Client: This site on GldH, a gliding motility lipoprotein from Bacteroides, is mostly loops, with tyrosines and aliphatic side chains scattered among charges of both signs. How does a helical minibinder match such mixed chemistry?

The target is: MISKLRNSIIITLSTLFLFSCENGSVYHSFKHVNPKGWSKHDTLSFEIGLKETAYRYNIRAQIRNLSSYAYQDLYLCIKSNIPDSTIWQTDTIKFQLINKEGEIIGKGWGDLYELSVPYRENILVKPGKYTIKISHEMKDNYLKGINDVGIKVE

The starting binder is: MDDEDDYEDEEQEREKEMSQRQTEYEYYFERQKEEIEAYLNEQNKGGGDDDAIEEEKKEYLKEVRRAFFQEHEEDPIR

A model of the two together, with the target as the first chain:
């Protein structure tokens, strides 16, 4: 005699990663710039203290732009003395903020769109204080439509 | 005492050198945004799907940006 076979409902194994904090960064900061005109000579300075024994880090550069940004790309000049505090390096980093189809690439909240790109990957850094300096390298003396510039070390 | 007059002329000239492209884009985009918002508000007086209205607005503004970028070259500078 066959009784009704009822697989009871299920354990809803709903959970996945509850990283209520996916904030595994050791440094994460944004600096505000005037979205009505970020001066070409306005250099943002990020002071980063690393206290652990030598460790490998990833560094990301971040931008929050408004829909009023008038170009597709943003070029930044990044100067830093990481990983050797006695040696400064200068790099140009390109962000594609808006594609040719007019789509804003960053993730939006209201009128702000945030994009994050790699700047340094898997670099070995000793404990110490380091500095990252950022300015824009667009033709304009005053660049509109950029609200925040950030650095994340993780 | 009041030597700021000469420096103010230089500062005003620098501000006038702020990119005309940025000013044109800002004016163009805001005008188009106002037009699509007014249009969608009129078309949806009887109530509508807010998500669908917002998506239609986003698609319109995407085309506004695409058209502007087609007319204006970007020149990468360092």
């Amino acid at each position: 005699m066959i009784s009704k076979l009822r697989n009871s409902i299920i354990i809803t194994l709903s959970t996945l990663f509850l990283f209520s904090c996916e904030n595994g960064s050791v440094y994460h900061s944004f600096k505000h710039v005037n979205p009505k005109g970020w001066s070409k000579h306005d250099t943002l300075s990020f002071e980063i203290g690393l206290k652990e024994t030598a460790y490998r880090y990833n560094i990301r550069a971040q931008i929050r732009n408004l829909s009023s940004y008038a170009y597709q790309d943003l070029y930044l000049c990044i100067k830093s003395n990481i990983p050797d505090s006695t040696i400064w390096q200068t790099d140009t980093i390109k962000f594609q903020l808006i594609n040719k189809e007019g789509e804003i690439i960053g993730k939006g909240w209201g009128d702000l769109y945030e994009l994050s790109v790699p700047y340094r990957e898997n670099i070995l850094v000793k404990p110490g204080k380091y500095t990252i300096k950022i300015s824009h390298e667009m033709k304009d003396n005053y660049l509109k439509g950029i609200n925040d510039v950030g650095i994340k070390v993780e | 005492m009041d030597d700021e007059d000469d420096y103010e002329d230089e500062e005003q000239e620098r501000e006038k050198e702020m990119s005309q492209r940025q000013t044109e884009y800002e004016y163009y985009f805001e005008r188009q945004k106002e037009e699509i918002e007014a249009y969608l508000n009129e078309q949806n007086k009887g109530g509508g799907d807010d998500d669908a209205i917002e998506e239609e607005k986003k698609e319109y503004l995407k085309e506004v940006r695409r058209a502007f970028f087609q007319e204006h070259e970007e020149d990468p500078i360092r």

Consultant: We can take it variant by variant, comparing each with the parent sequence, meaning the best design up to that point. All structures and changes in binding here come from a prediction model, with nothing measured at the bench.

Client: What does K62R do, in the binder's second helix?

Consultant: It is predicted to be neutral. Lysine lies against the target's E101, G102 and E103. Arginine stays on that acidic loop and hydrogen-bonds to the E101 backbone, but without a net gain, so lysine remains.

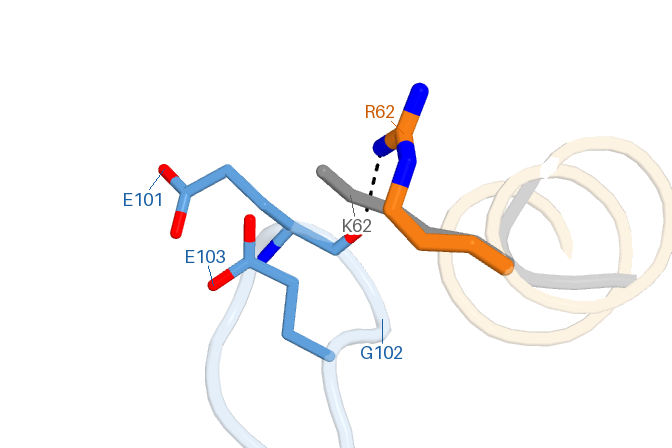
K62R beside target E101, G102 and E103, with the old side chain gray, the new one orange and target residues blue. Dashes in these pictures mark polar contacts in a single prediction; the text follows the consensus of the predictions, so the two can differ.

Client: And S19T, in the first helix?

Consultant: The modelled interaction is about as strong as before. Serine hydrogen-bonds to target Y71 and D140, whereas threonine only grazes D140. Those bonds apparently contribute little. The parent sequence is unchanged.

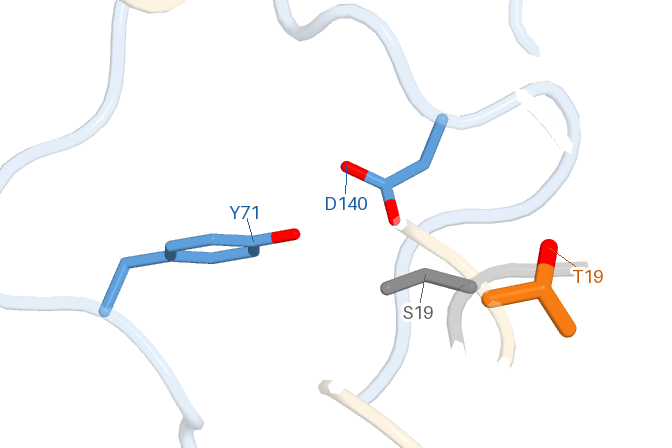
S19T with target Y71 and D140.

Client: How about E15R with Y25F, both in the first helix?

Consultant: The pair is predicted to be beneficial, and both edits enter the parent sequence. Position 15 has no lasting target contact either way. Phenylalanine gives up tyrosine's hydrogen bond to the target's S67 backbone but keeps the ring against S68, Y69 and A70, while binder E17 gains contact with target Y142. The hydroxyl looks dispensable, though neither edit can be credited separately.

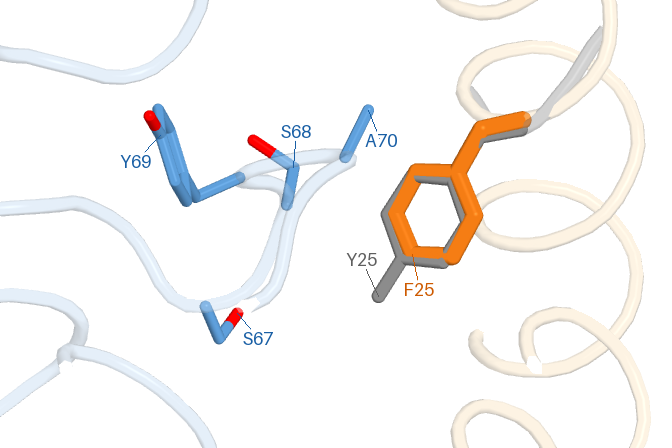
Y25F with target S67, S68, Y69 and A70.

Client: What about R66N in the second helix, with R78K at the C-terminus?

Consultant: That variant is much less likely to bind, by the model, and is dropped. In the parent sequence, R66 rests on target E101, and R78 makes a backbone-to-backbone hydrogen bond with target E137. The variant cannot be placed reliably, so its contacts offer no explanation, and either edit or both could be responsible.

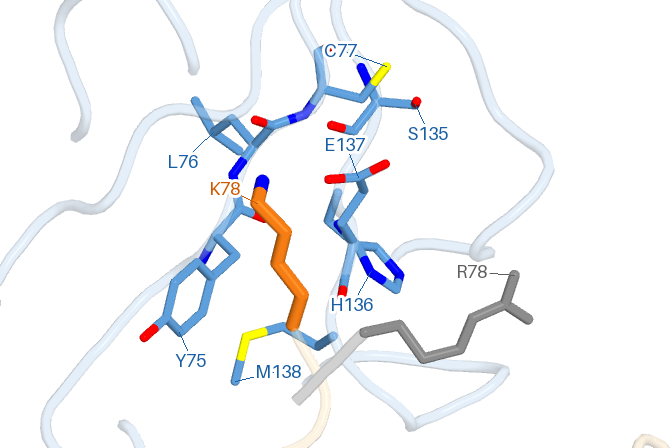
R78K overlaid on the parent sequence's pose, near target Y75, E137 and M138.

Client: And R65D in the second helix, with E74Q in the tail loop?

Consultant: Together they are computed to be strongly unfavorable, so neither is kept. R65 lies along the target's I98, G102 and I104 and hydrogen-bonds to the backbones of S67 and G102, while binder E74 touches target Y71. No dependable arrangement emerges for the variant. Aspartate is short and cannot donate those bonds, a plausible cause, though this pair does not isolate it.

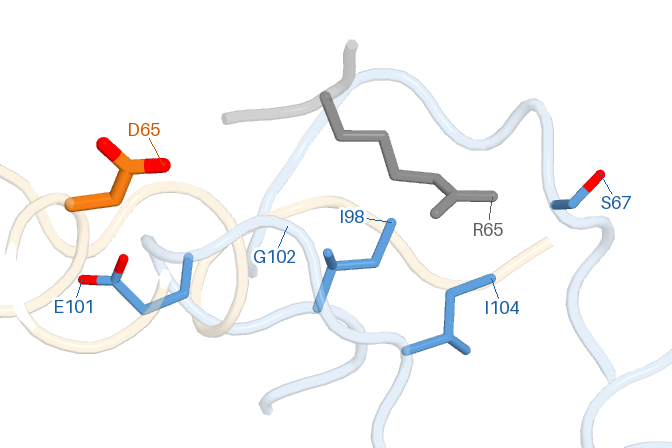
R65D overlaid on the parent sequence's pose, with target S67, I98, G102 and I104.

Client: What happens with M18Y, in the first helix?

Consultant: The predicted effect is neutral. Methionine touches target Y142 and K144, while tyrosine meets K139 instead. Binder R15 gains a hydrogen bond to target N141, and S19 loses its bond to target D140. The rearrangements may offset one another, and methionine stays.

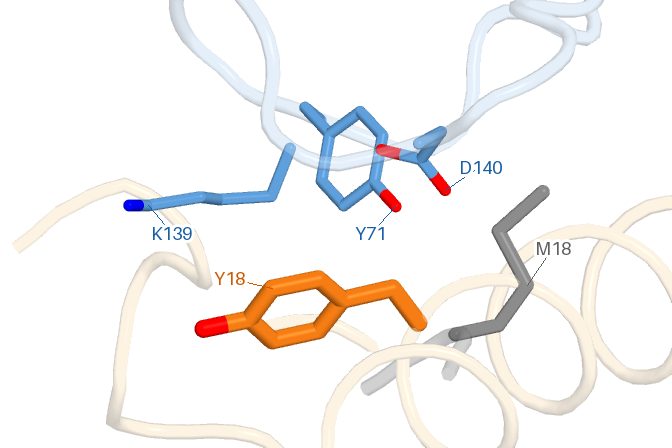
M18Y near target Y71, K139 and D140, with the old binder overlaid on the new pose.

Client: And F29K, farther along that helix?

Consultant: The modelled interaction gets far weaker. Phenylalanine covers target S67 and S68, which lysine hardly reaches. Although serines are polar, a broad ring probably fits over this stretch better than a flexible, charged chain that prefers water. F29 is retained.

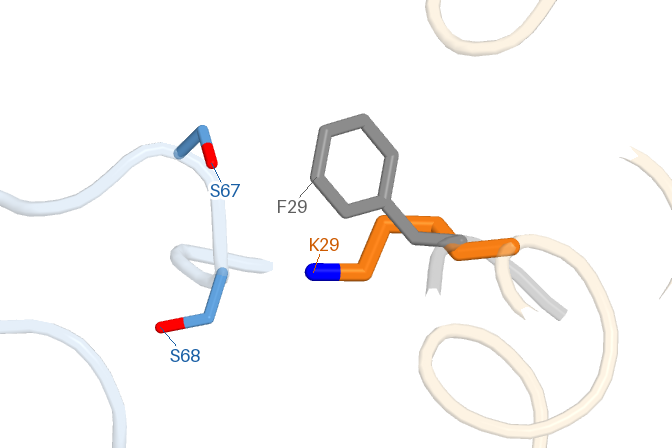
F29K with target S67 and S68.

Client: What does F25L do?

Consultant: It is predicted to be deleterious and is set aside. Phenylalanine spans target S68, Y69 and A70, but leucine reaches only A70. Binder E74 also loses touch with target Y71. Hydrophobicity alone seems insufficient at 25, where an aromatic ring covers more of the loop.

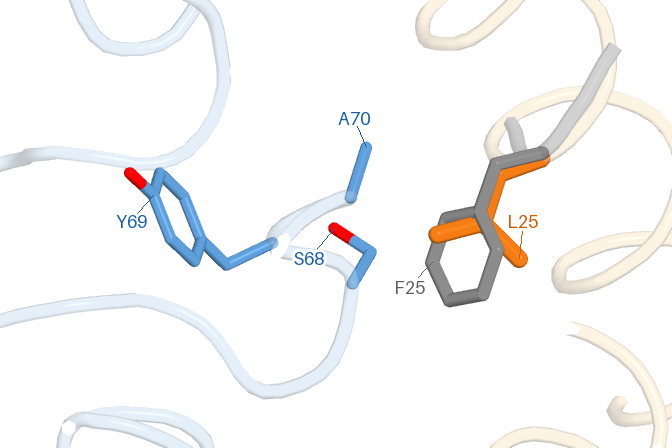
F25L with target S68, Y69 and A70.

Client: And F25W together with E74Q?

Consultant: This combination is computed to be neutral, leaving the parent sequence as it is. Tryptophan keeps contact with target A70 and hydrogen-bonds to the S68 and Y69 backbones. Q74 moves from target Y71 to Q72, bonding to its backbone. This fits an aromatic preference at 25. Since E74Q is tolerated here, R65D becomes the likelier cause of the earlier loss.

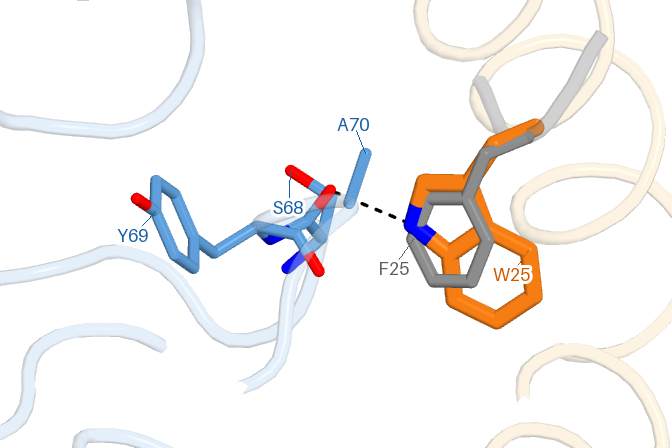
F25W with target S68, Y69 and A70.

Client: What about R78I?

Consultant: By the model, binding is about equally likely. The backbone bond to target E137 gives way to isoleucine lying against target Y75, and binder D75 loses its salt bridge to target K139. The tail seems able to trade polar contacts for a nonpolar one. The edit is not adopted.

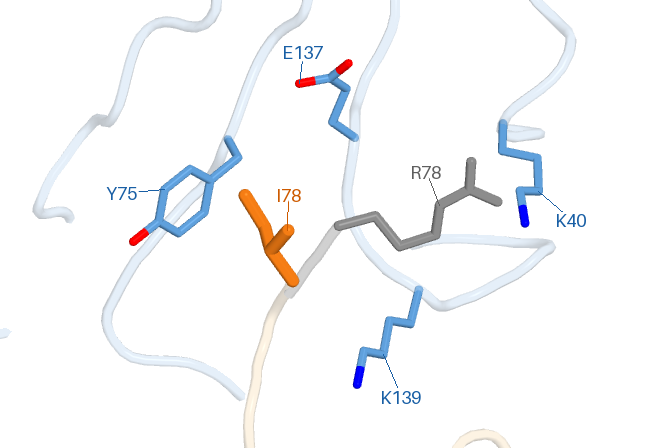
R78I with target K40, Y75, E137 and K139.

Client: And R66Q?

Consultant: It is predicted to be neutral, so arginine stays. Glutamine rests on target E101 just as arginine does, suggesting that a positive charge is unnecessary here. The shorter asparagine might lack that reach, but its pairing with R78K leaves the question open.

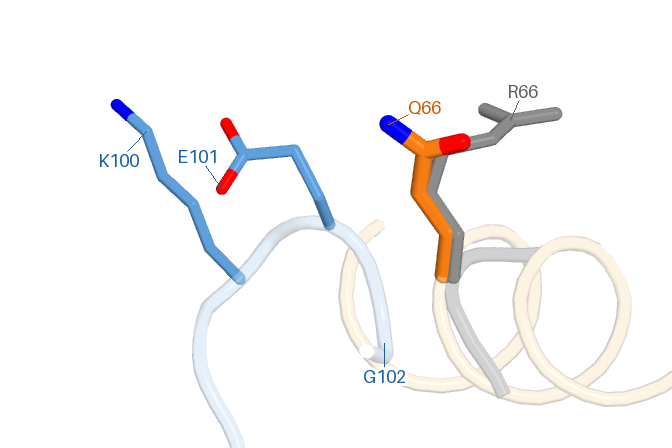
R66Q with target K100, E101 and G102.

Client: How does R65H fare?

Consultant: It is computed to be highly unfavorable and is discarded. With histidine, the model finds no trustworthy placement for the binder. This single edit shows how much the prediction depends on R65. Presumably histidine, like aspartate, cannot both lie along target I98 and I104 and reach the S67 and G102 backbones, as arginine does with its long stem and guanidinium tip.

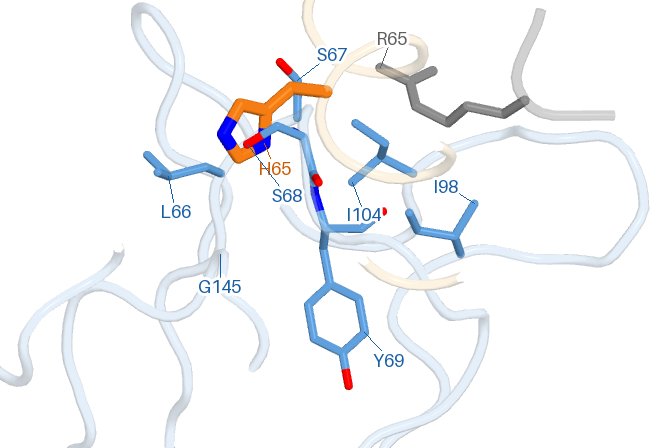
R65H overlaid on the parent sequence's pose, with target S67, S68, I98 and I104.

Client: What about E30R, in the first helix?

Consultant: The modelled interaction hardly changes. Glutamate only brushes target S68, and arginine finds no consistent partner. The position sits at the rim, which probably explains why reversing its charge matters so little. E30 stays.

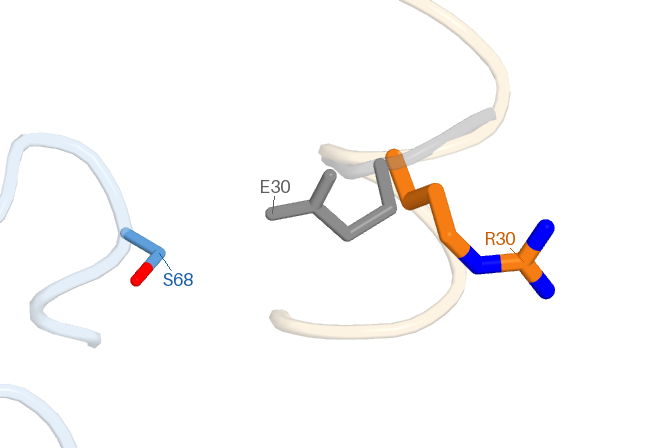
E30R near target S68.

Client: And E17Q in the first helix, with P76S in the tail?

Consultant: The pair is predicted to be neutral and is not carried forward. E17 touches target Y142 and P76 skims target K139, while neither replacement holds a contact. The salt bridge from binder D75 to target K139 goes too. These contacts appear expendable in this parent sequence.

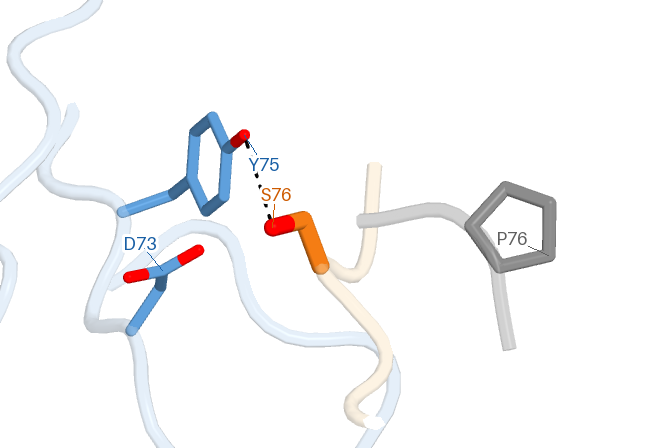
P76S near target D73 and Y75, with the old binder overlaid on the new pose.

Client: What about M18P with E26K, both in the first helix?

Consultant: Binding becomes far less likely, by the model, and both are rejected. The binder shifts. Proline loses methionine's contacts with target Y142 and K144, and binder Q22 comes away from target L143. E26's salt bridge to target K144 is replaced by a lysine that touches A70 and sits near K144's like charge. Helix distortion by proline and charge repulsion are both plausible, and cannot be separated here.

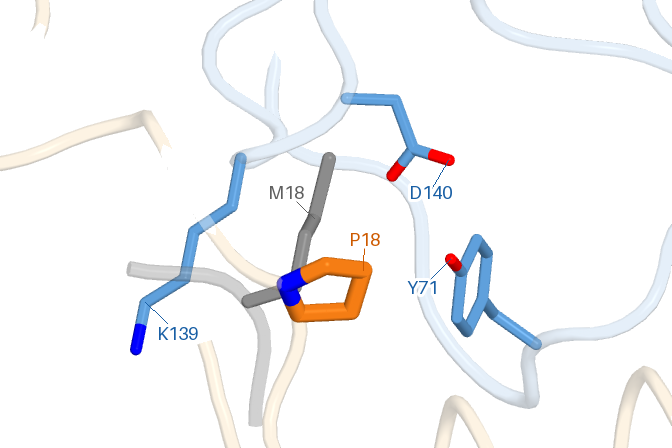
M18P near target Y71, K139 and D140, with the old binder overlaid on the new pose.

Client: And E30D with F69E, one in each helix?

Consultant: They are predicted to be severely deleterious, with no convincing complex, so the parent sequence stands. Binder F69 nestles against target Y71, Q72 and I98, where glutamate would put a charge on largely nonpolar surface. Since peripheral position 30 tolerates arginine, F69E is the stronger suspect, although it is not tested alone.

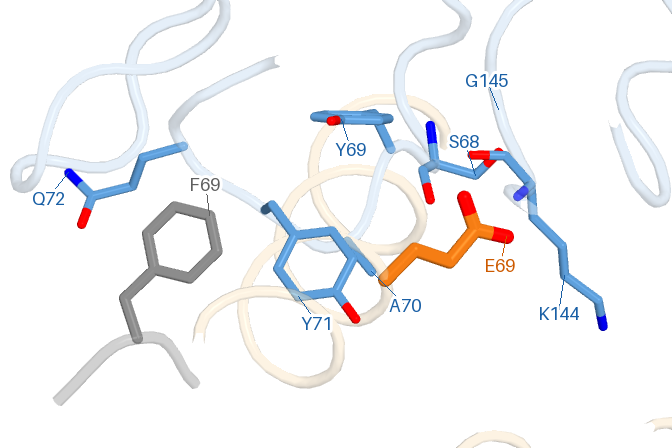
F69E overlaid on the parent sequence's pose, with target A70, Y71 and Q72.

Client: What does R21Y do, in the first helix?

Consultant: The modelled interaction gets stronger, and the edit is kept. Arginine hydrogen-bonds to the target's A70 backbone and leans on Y71. Tyrosine preserves both interactions and also packs against A70. Its rigid ring probably covers this patch more snugly while the hydroxyl supplies the bond. The gain comes despite binder D75 losing its salt bridge to target K139.

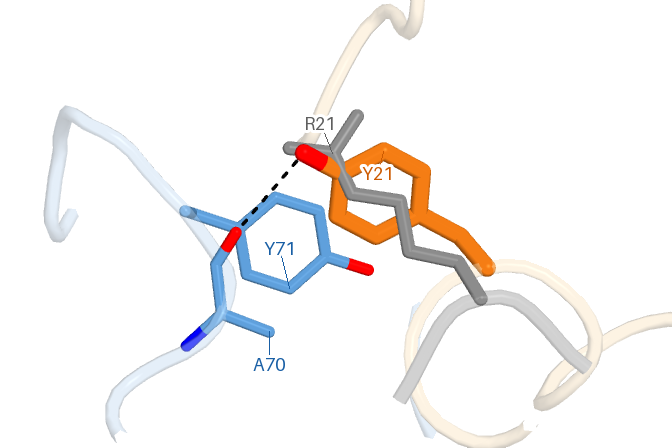
R21Y with target A70 and Y71.

Client: Which design comes out best overall?

Consultant: The one carrying E15R, R21Y and Y25F. By the model it is far more likely to bind than the start, and its interface is predicted with confidence.

Its sequence is: MDDEDDYEDEEQERRKEMSQYQTEFEYYFERQKEEIEAYLNEQNKGGGDDDAIEEEKKEYLKEVRRAFFQEHEEDPIR

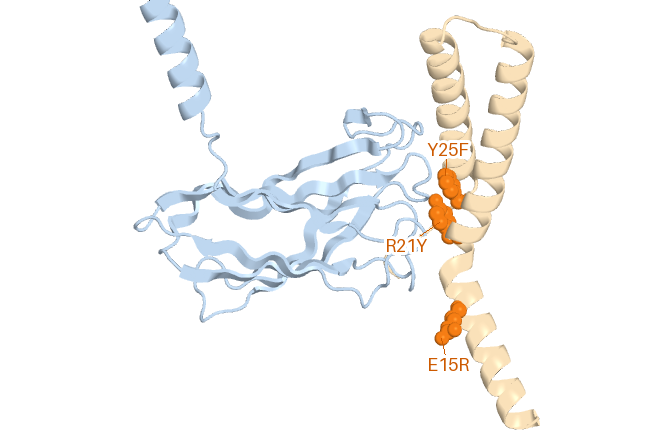
The final complex, with the target pale blue, the binder pale orange and side chains that differ from the start as orange spheres.

Client: So what does this target want from a binder?

Consultant: The predictions favor aromatic rings along the target loop from S67 to Q72. On the binder, that means tyrosine at 21 for both packing and a backbone hydrogen bond, an aromatic at 25, and phenylalanine at 29 and probably at 69. They also favor arginine at 65, linking the target's S67 and G102 backbones while lying on I98 and I104.

Binder Q22 hydrogen-bonds to target D140 and the Y142 and K144 backbones, and E26 pairs with K144. Both look worth preserving, though Q22 is never edited and E26 never alone. Binder positions 19, 30, 62, 66 and the tail accept certain substitutions with little predicted change.

The predictions argue against shorter side chains at 65, leucine at 25 and lysine at 29. With less certainty, because the edits come in pairs, they also discourage an acid at 69, proline at 18, a positive charge at 26, and R66N combined with R78K.